User: The target is an ImmA/IrrE family metallo-endopeptidase from Corynebacterium.

Target sequence: MNLTHHDGGRKGYWHPASRTISTRRGLTIAEYKSTLTHEIAHAFHGDHYCHGHYKQRQERRADKWAANLLLSPRDVEEALIFNPYPAVAAYDLEVTQHLLETWLRTNHEKITTQPH

Starting nanobody: QVQLVESGGGLVQAGGSLRLSCAASGRTFSDYSYGWFRQAPGKEREFVAAIRRSGGRPYYADSVKGRFTISRDNAKNTVYLQMNSLKPEDTAVYYCAATSYDYGILYDLLYDYWGQGTQVTVSS

The two are predicted to dock like this:
């Protein structure tokens, strides 16, 4: 698997034929970790180029896989308790707000409703 | 289960005021945090204001801070949104929502119960 960088366009690409991940230069730490892990998800699952419903399923799986790898219930709970604003909580967790929301959509029941 | 019904929406001129109400029915009004969210046509739903079940200072989106006030009346099981100095960009469907979470209440994903919404239209 090869890693490279690019300018402009999307934050990340997975190229199945060459087995290459490319990330855009100038990403924040949160963007880089989230983007790289998302593209690694495609590599891990052996995803190929596709369209429509199949593409959407691949992307949802990659987001969920990356979110579960990068985030734990304890860390998310602590971040949300101390940081009421979503962008600040995501920054502190070193993930994009999109990836944090992906985690919450499927895992919010793993955090308590009234922390101590 | 909690049922939420919004009212008080309507048409108002820019600079005007409206008060939205959210009547909550079901068990234990005081066990929930409440939030107001809004969605304009073609846009994603956005946070407006919220008040924690445990109390404390309410939270507001930057775009409405100083103009909008959220409050709750436990005796009437009702949450209010007082909207002053209304602008055309405040035009949206406003939703009341409830969650048992006492943190993270700016995230719509943590809200379990939602009203059907009330339209607010601000004309120039």
């Amino acid at each position: 698997m090869n890693l490279t960088h690019h300018d402009g366009g999307r934050k990340g690409y997975w190229h199945p034929a060459s087995r290459t991940i490319s990330t855009r230069r100038g990403l924040t730490i949160a963007e880089y970790k989230s983007t790289l892990t998302h593209e690694i998800a495609h590599a891990f699952h052996g995803d190929h180029y596709c369209h429509g419903h199949y593409k959407q399923r691949q992307e949802r799986r990659a987001d969920k896989w990356a979110a579960n790898l990068l985030l734990s219930p304890r860390d998310v709970e602590e971040a949300l308790i101390f940081n009421p604003y979503p962008a600040v909580a995501a920054y502190d967790l070193e993930v994009t707000q999109h990836l944090l929301e992906t985690w919450l959509r499927t895992n919010h029941e793993k955090i308590t409703t009234q922390p101590h | 289960q909690v049922q939420l019904v919004e009212s008080g929406g309507g048409l108002v001129q820019a600079g005007g005021s409206l008060r939205l109400s959210c009547a909550a029915s079901g068990r234990t009004f005081s066990d929930y945090s409440y939030g107001w969210f809004r969605q304009a046509p073609g846009k994603e739903r956005e946070f407006v204001a919220a008040i924690r079940r445990s109390g404390g200072r309410p939270y507001y989106a930057d775009s409405v801070k100083g103009r909008f006030t959220i409050s709750r009346d436990n005796a009437k099981n009702t949450v209010y949104l007082q909207m002053n100095s209304l602008k055309p960009e405040d035009t949206a469907v406003y939703y009341c929502a409830a969650t048992s979470y006492d943190y993270g209440i700016l995230y719509d994903l943590l809200y379990d119960y939602w009203g059907q919404g009330t339209q607010v239209t601000v004309s120039s």

Expert: The structures and binding effects described here may be plausible, but all are computed, not measured.

User: Numbering sequentially along each chain, what does Y103K/Y107S in the binder's CDR3 do?

Expert: Binder Y103 lies against target E77, L80, I81, I111, T112, T113 and P115 and hydrogen-bonds to the T112 backbone. Binder Y107 meets target L80, P86, E101 and L104 and bonds to the P86 backbone. Predicted affinity falls sharply, and no reliable pose emerges. Taking aromatic rings away from largely nonpolar surfaces is the likely cause, though the two effects cannot be separated.

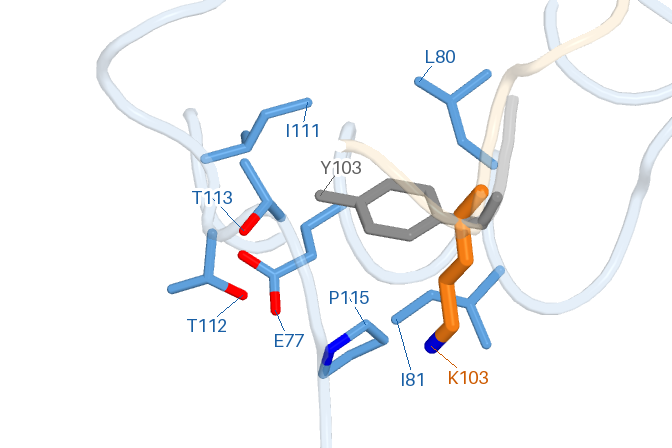
Y103K is overlaid on the earlier pose, with the old side chain gray, the new one orange and target residues, including L80, I81 and I111, blue. Only one of the repeated predictions is pictured each time, with dashes for its possible hydrogen bonds; some don't hold up in repeat predictions, and the text doesn't count them.

User: What about L110I?

Expert: Binder L110, further along CDR3, rests on target H108. The candidate is predicted to bind far worse than the starting design and has no dependable placement. Isoleucine is as hydrophobic as leucine but branches closer to the backbone, which suggests that shape matters here.

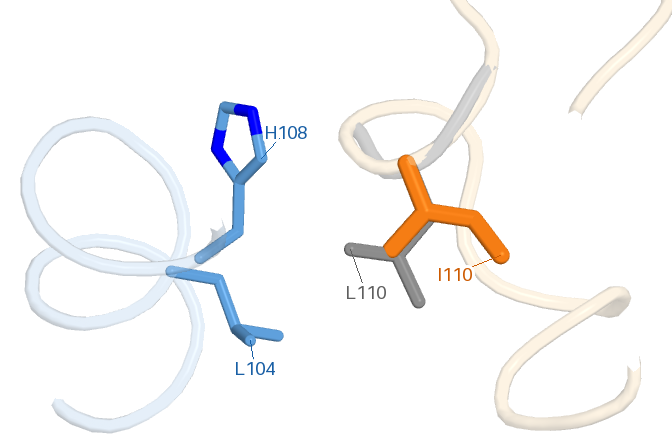
L110I is superimposed on the earlier pose beside target L104 and H108.

User: How does D102N/L106I fare?

Expert: In CDR3, D102 makes a backbone-to-backbone hydrogen bond with target T113, while L106 covers target P84, Y85 and P86. The pair brings a large predicted loss, leaving the binding mode uncertain. Removing the charge or moving the branch point might disturb the loop, but neither is tested alone.

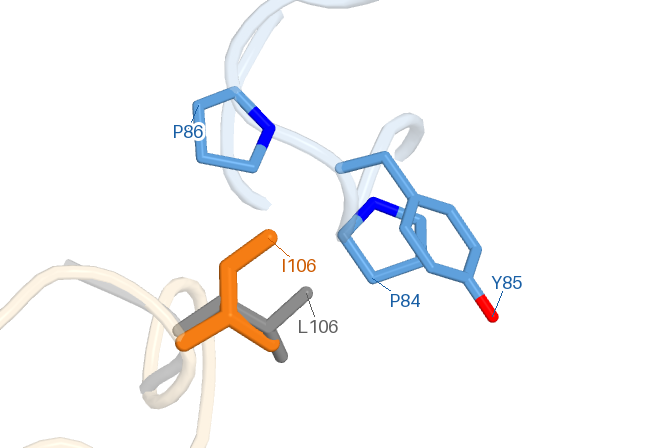
L106I is laid onto the earlier pose near target P84, Y85 and P86.

User: And Y101M/Y103Q?

Expert: Binder Y101, also in CDR3, hydrogen-bonds to the backbone of target H108 and touches I111, T112 and T113. Binder Y103 bridges that target loop and the helix carrying L80 and I81. Predicted binding is much weaker, with no trustworthy pose. Two flexible chains probably replace the broad, rigid rings poorly.

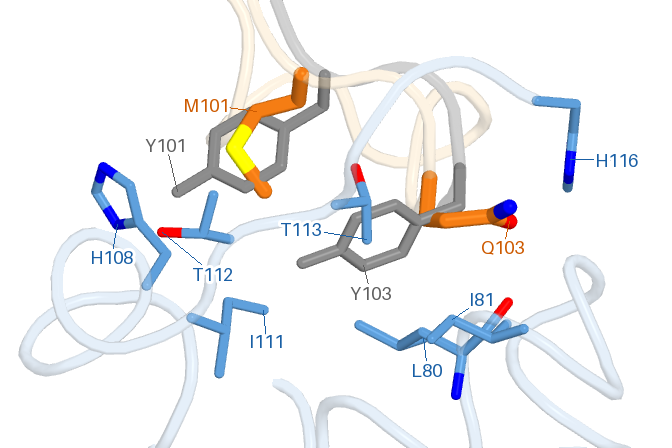
Y101M/Y103Q appears with target residues including L80, I81, H108 and I111.

User: What happens with Y101W/L110K?

Expert: Both original binder residues engage target H108, Y101 by a hydrogen bond and L110 by packing. This combination is computed to be highly unfavorable, and its contacts cannot be assigned reliably. The larger indole may not fit, or lysine may put a charge where a nonpolar group is preferred.

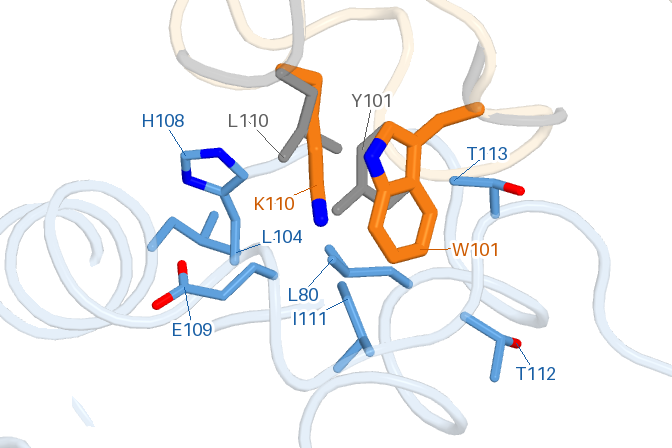
Y101W/L110K is overlaid on the earlier pose near target L104, H108, I111 and T113.

User: What does Y107D do on its own?

Expert: Binder Y107 sits among target L80, P86, E101 and L104. Predicted affinity falls steeply, and the model finds no convincing pose. Aspartate offers little nonpolar surface and would bring a negative charge near target E101, both plausible penalties. The starting design is still the incumbent, the best so far.

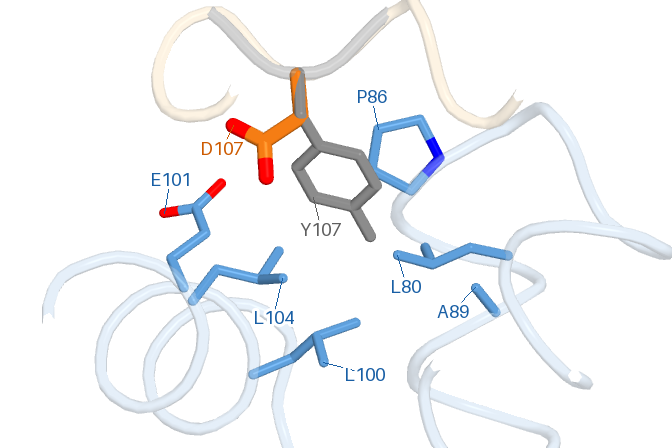
Y107D is set on the earlier pose among target L80, P86, E101 and L104.

User: How about L109Y?

Expert: Binder L109 in CDR3 contacts target E101. With tyrosine there, the nanobody is predicted to bind worse. Its placement is unresolved, so a poor fit for the bulky ring is only an inference.

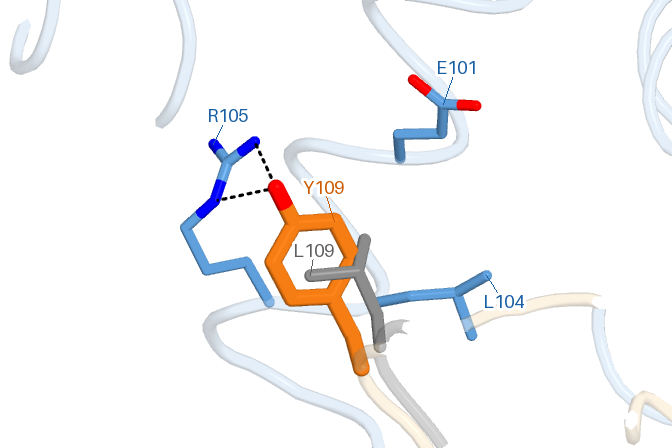
L109Y is shown beside target E101, L104 and R105.

User: And L109I, at the same position?

Expert: This replaces the same leucine against target E101. Predicted affinity rises, and the candidate becomes the incumbent. Binder I109 keeps that contact and also reaches target L104 and R105, although binder Y107 loses its hydrogen bond to the target P86 backbone. Branching near the backbone seems to fit this helix face better than the shape of leucine or tyrosine does.

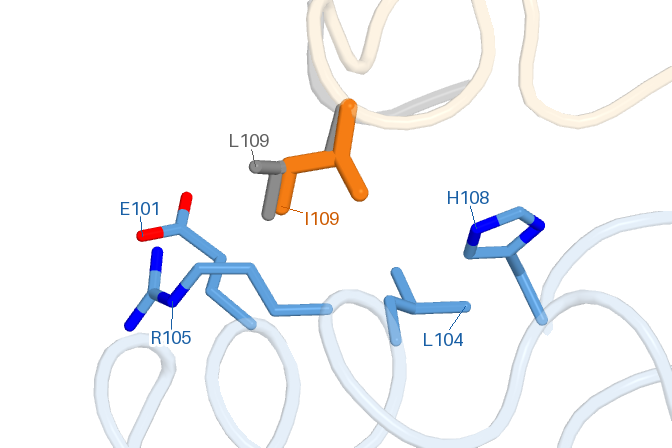
L109I appears with target E101, L104, R105 and H108.

User: With L109I carried forward, what does S100T/Y101R do?

Expert: In the incumbent's CDR3, S100 touches target T113, while Y101 bonds to the target H108 backbone and lies against I111 and T113. Predicted binding is essentially unchanged, so the pair is not kept. Binder R101 hydrogen-bonds to the backbones of target H108 and I111 and contacts T113, while binder T100 only grazes target T113 and Q114. Binder Y59 gains target Y85, but target T113 loses its bond to binder D102 and its contact with Y103. These shifts may cancel out.

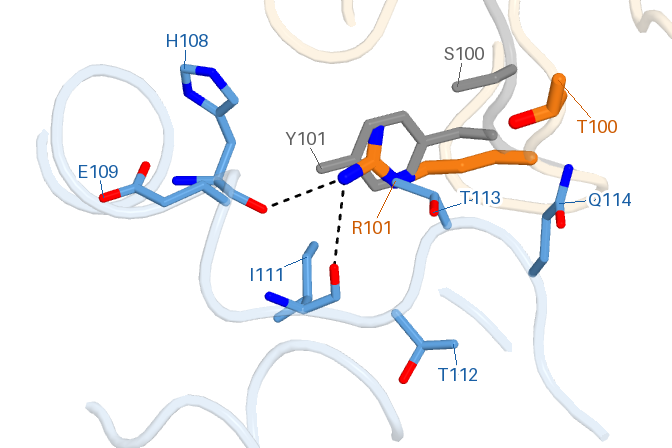
S100T/Y101R is shown with target H108, I111, T113 and Q114.

User: What about S100L/Y101G?

Expert: Again the binder's serine starts against target T113 and its tyrosine against H108, I111 and T113. The result is a predicted loss. Binder L100 and G101 merely brush the target loop around Q114. Binder Y103 gains a backbone bond to target T113 but leaves E77, L80 and I111, and added contacts from binder Y59 and D102 apparently do not compensate. Glycine may loosen CDR3 and deprive Y103 of support, though leucine could contribute.

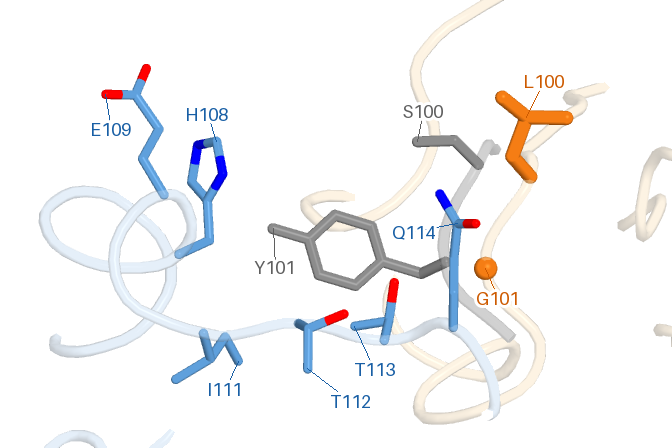
S100L/Y101G appears alongside target H108, I111, T113 and Q114.

User: How does Y101N/D102L compare?

Expert: Binder Y101 and D102 hydrogen-bond to the target backbone at H108 and T113, respectively. Predicted binding is far weaker than the incumbent's, with no well-defined pose. Asparagine may be too short to stand in for tyrosine, and leucine may upset a loop shape that aspartate supports.

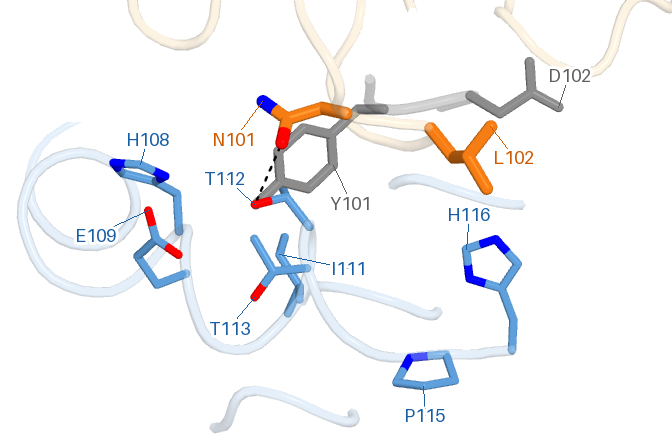
Y101N/D102L is drawn with target H108, I111, T113 and P115.

User: What comes of Y59W/I109L?

Expert: Binder Y59 in CDR2 leans on target P84, and binder I109 meets target E101, L104 and R105. The candidate is computed to be strongly unfavorable and cannot be placed with confidence. Restoring leucine undoes the earlier predicted gain, and the bulk of tryptophan may add a penalty.

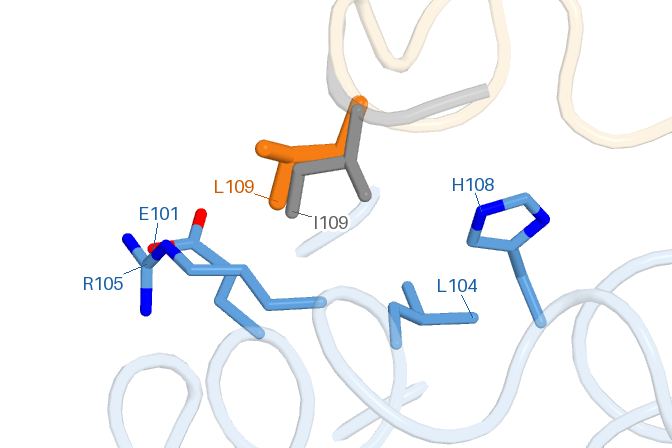
I109L is shown facing target E101, L104, R105 and H108.

User: And S100K/L106I?

Expert: Binder S100 contacts target T113, and binder L106 now rests on target Y85 and P86. There is a large predicted loss, without a reliable pose. Both candidates containing L106I fare badly, hinting that leucine's shape suits these rings, but each carries another substitution that could be responsible.

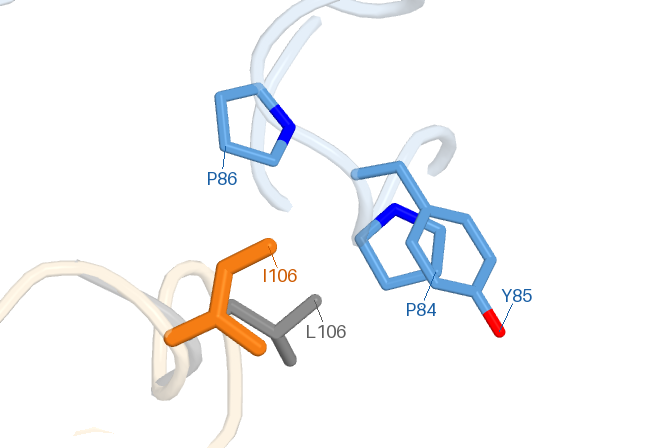
L106I appears next to target P84, Y85 and P86.

User: What does S100Q/Y101R do?

Expert: Binder S100 and Y101 share target T113, with the tyrosine also touching I111 and bonding to the H108 backbone. This candidate is predicted to bind better and becomes the incumbent. Binder R101 hydrogen-bonds to the backbones of target H108 and T112 and lies against T113, while binder Q100 skims target T113 and Q114. Once more, binder Y59 gains target Y85, and target T113 loses its bond to binder D102 and its contact with Y103.

Arginine's long reach and hydrogen-bond donors suit exposed backbone carbonyls, yet S100T/Y101R is neutral. The difference lies at binder position 100, whose faint contacts do not explain it. Glutamine perhaps helps orient the arginine.

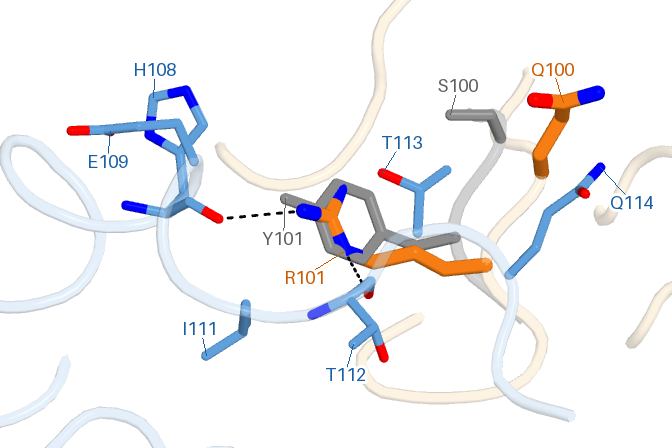
S100Q/Y101R is shown with target H108, T112, T113 and Q114.

User: Building on S100Q/Y101R/L109I, how does Y107L fare?

Expert: Binder Y107 now nestles among target L80, P86, L100, E101 and L104. Predicted affinity holds about level, and tyrosine stays. Leucine retains only target P86 and E101, while binder Y59 loses target Y85 and binder L110 loses target H108. The thinner contacts do not explain the tie, but comparison with Y107D suggests that nonpolar character matters more here than the ring itself.

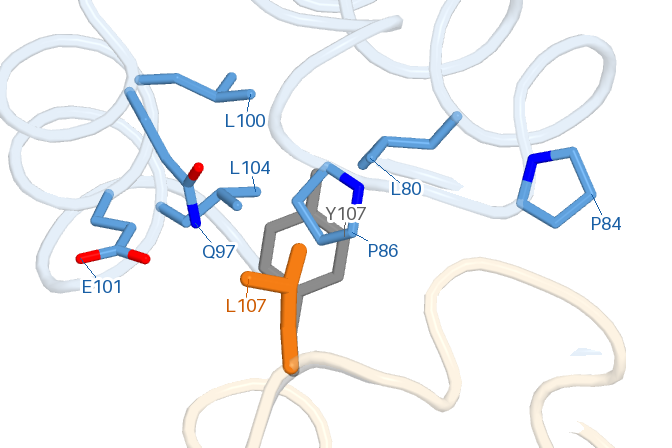
Y107L is drawn among target L80, P86, L100, E101 and L104.

User: What about R101H/Y103N?

Expert: Binder R101 bonds to the target backbone at H108 and T112. Binder Y103 spans target E77, L80, I81, I111, T112 and P115, also bonding to T112. Predicted affinity falls a long way. Histidine touches target I111 and T113 without arginine's hydrogen bonds, and asparagine keeps only target L80 and I81. Binder R53, S54 and Q100 pick up contacts with the target loop, but these probably cannot replace the lost bonds and aromatic bridge.

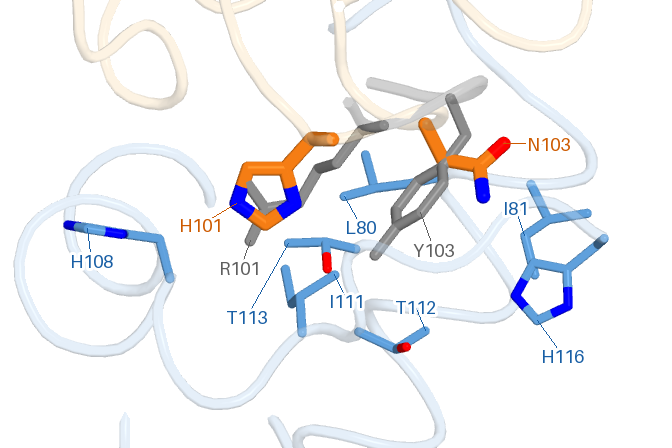
R101H/Y103N appears with target L80, I81, H108, I111 and T113.

User: How does D102T turn out?

Expert: In the incumbent, binder D102 has no persistent contact with the target. The candidate is nevertheless predicted to bind much worse. Threonine only brushes target T113, Q114 and P115, so contacts offer little explanation. Aspartate may help shape CDR3 between R101 and Y103.

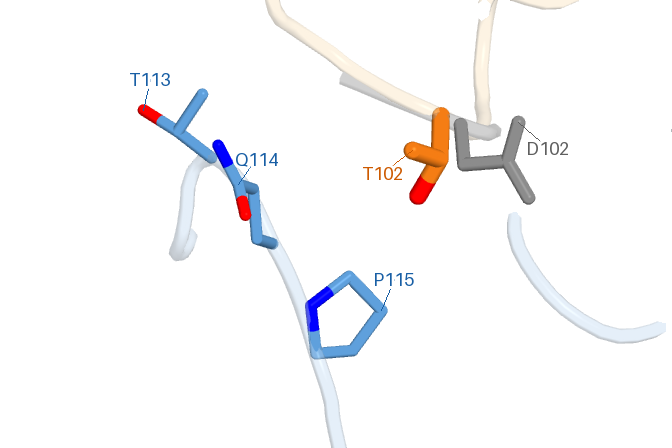
D102T is shown near target T113, Q114 and P115.

User: And R52K?

Expert: Binder R52 in CDR2 does not consistently touch the target. Predicted binding is about the same, and the incumbent stands. Lysine makes no lasting contact either, consistent with a charge-preserving swap outside the core interface.

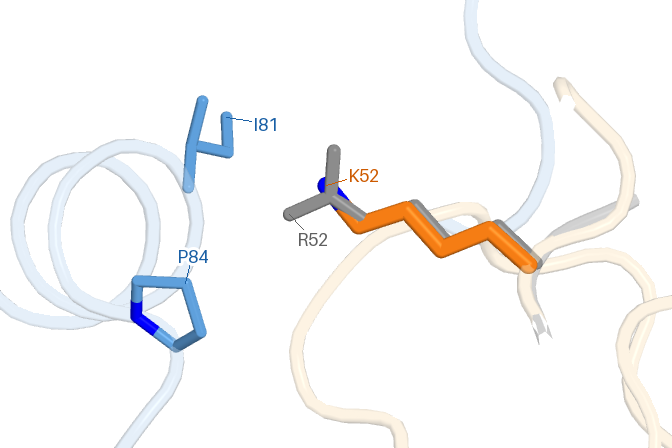
R52K is drawn with target I81 and P84.

User: Which design is best overall, and what does this target want from a binder?

Expert: The best carries S100Q/Y101R/L109I. Its predicted binding is far stronger than the starting design's, with moderate confidence in the modelled interface.

Final sequence: QVQLVESGGGLVQAGGSLRLSCAASGRTFSDYSYGWFRQAPGKEREFVAAIRRSGGRPYYADSVKGRFTISRDNAKNTVYLQMNSLKPEDTAVYYCAATQRDYGILYDILYDYWGQGTQVTVSS

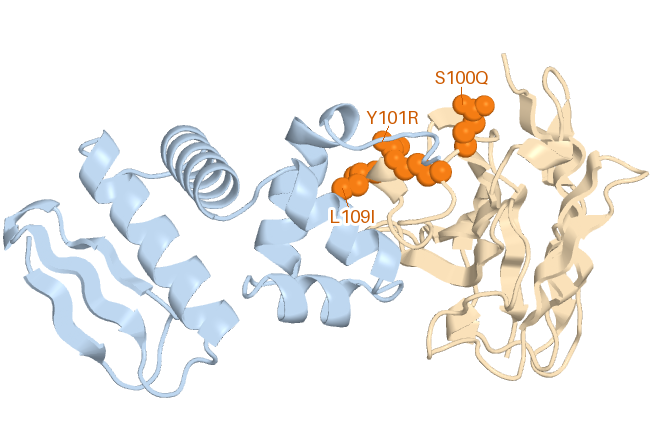
The whole final complex shows the target in pale blue and the binder in pale orange, with the S100Q/Y101R/L109I side chains as orange spheres.

The predictions favor a CDR3 that covers nonpolar patches on the target's helices and hydrogen-bonds to the neighboring backbone. On the binder, that means an aromatic Y103 bridging target L80, I81 and I111, and a long donor, R101 paired with Q100, reaching the backbone of target H108 and T112. Binder Y59 and L106 cover the target loop from P84 to P86. The case for keeping binder Y59, Y103 and L106 rests on contacts and paired substitutions only.

Binder position 107 accepts tyrosine or leucine against target P86 and E101. Shape appears more critical nearby: isoleucine is preferred at binder 109, against target E101, L104 and R105, but leucine at binder 110, against target H108.

The predictions argue against aspartate at binder 107, tyrosine at 109, isoleucine at 110, and combinations that shrink residue 101 or 103. They also favor keeping binder D102, whose replacement by threonine is costly even though it makes no steady contact with the target.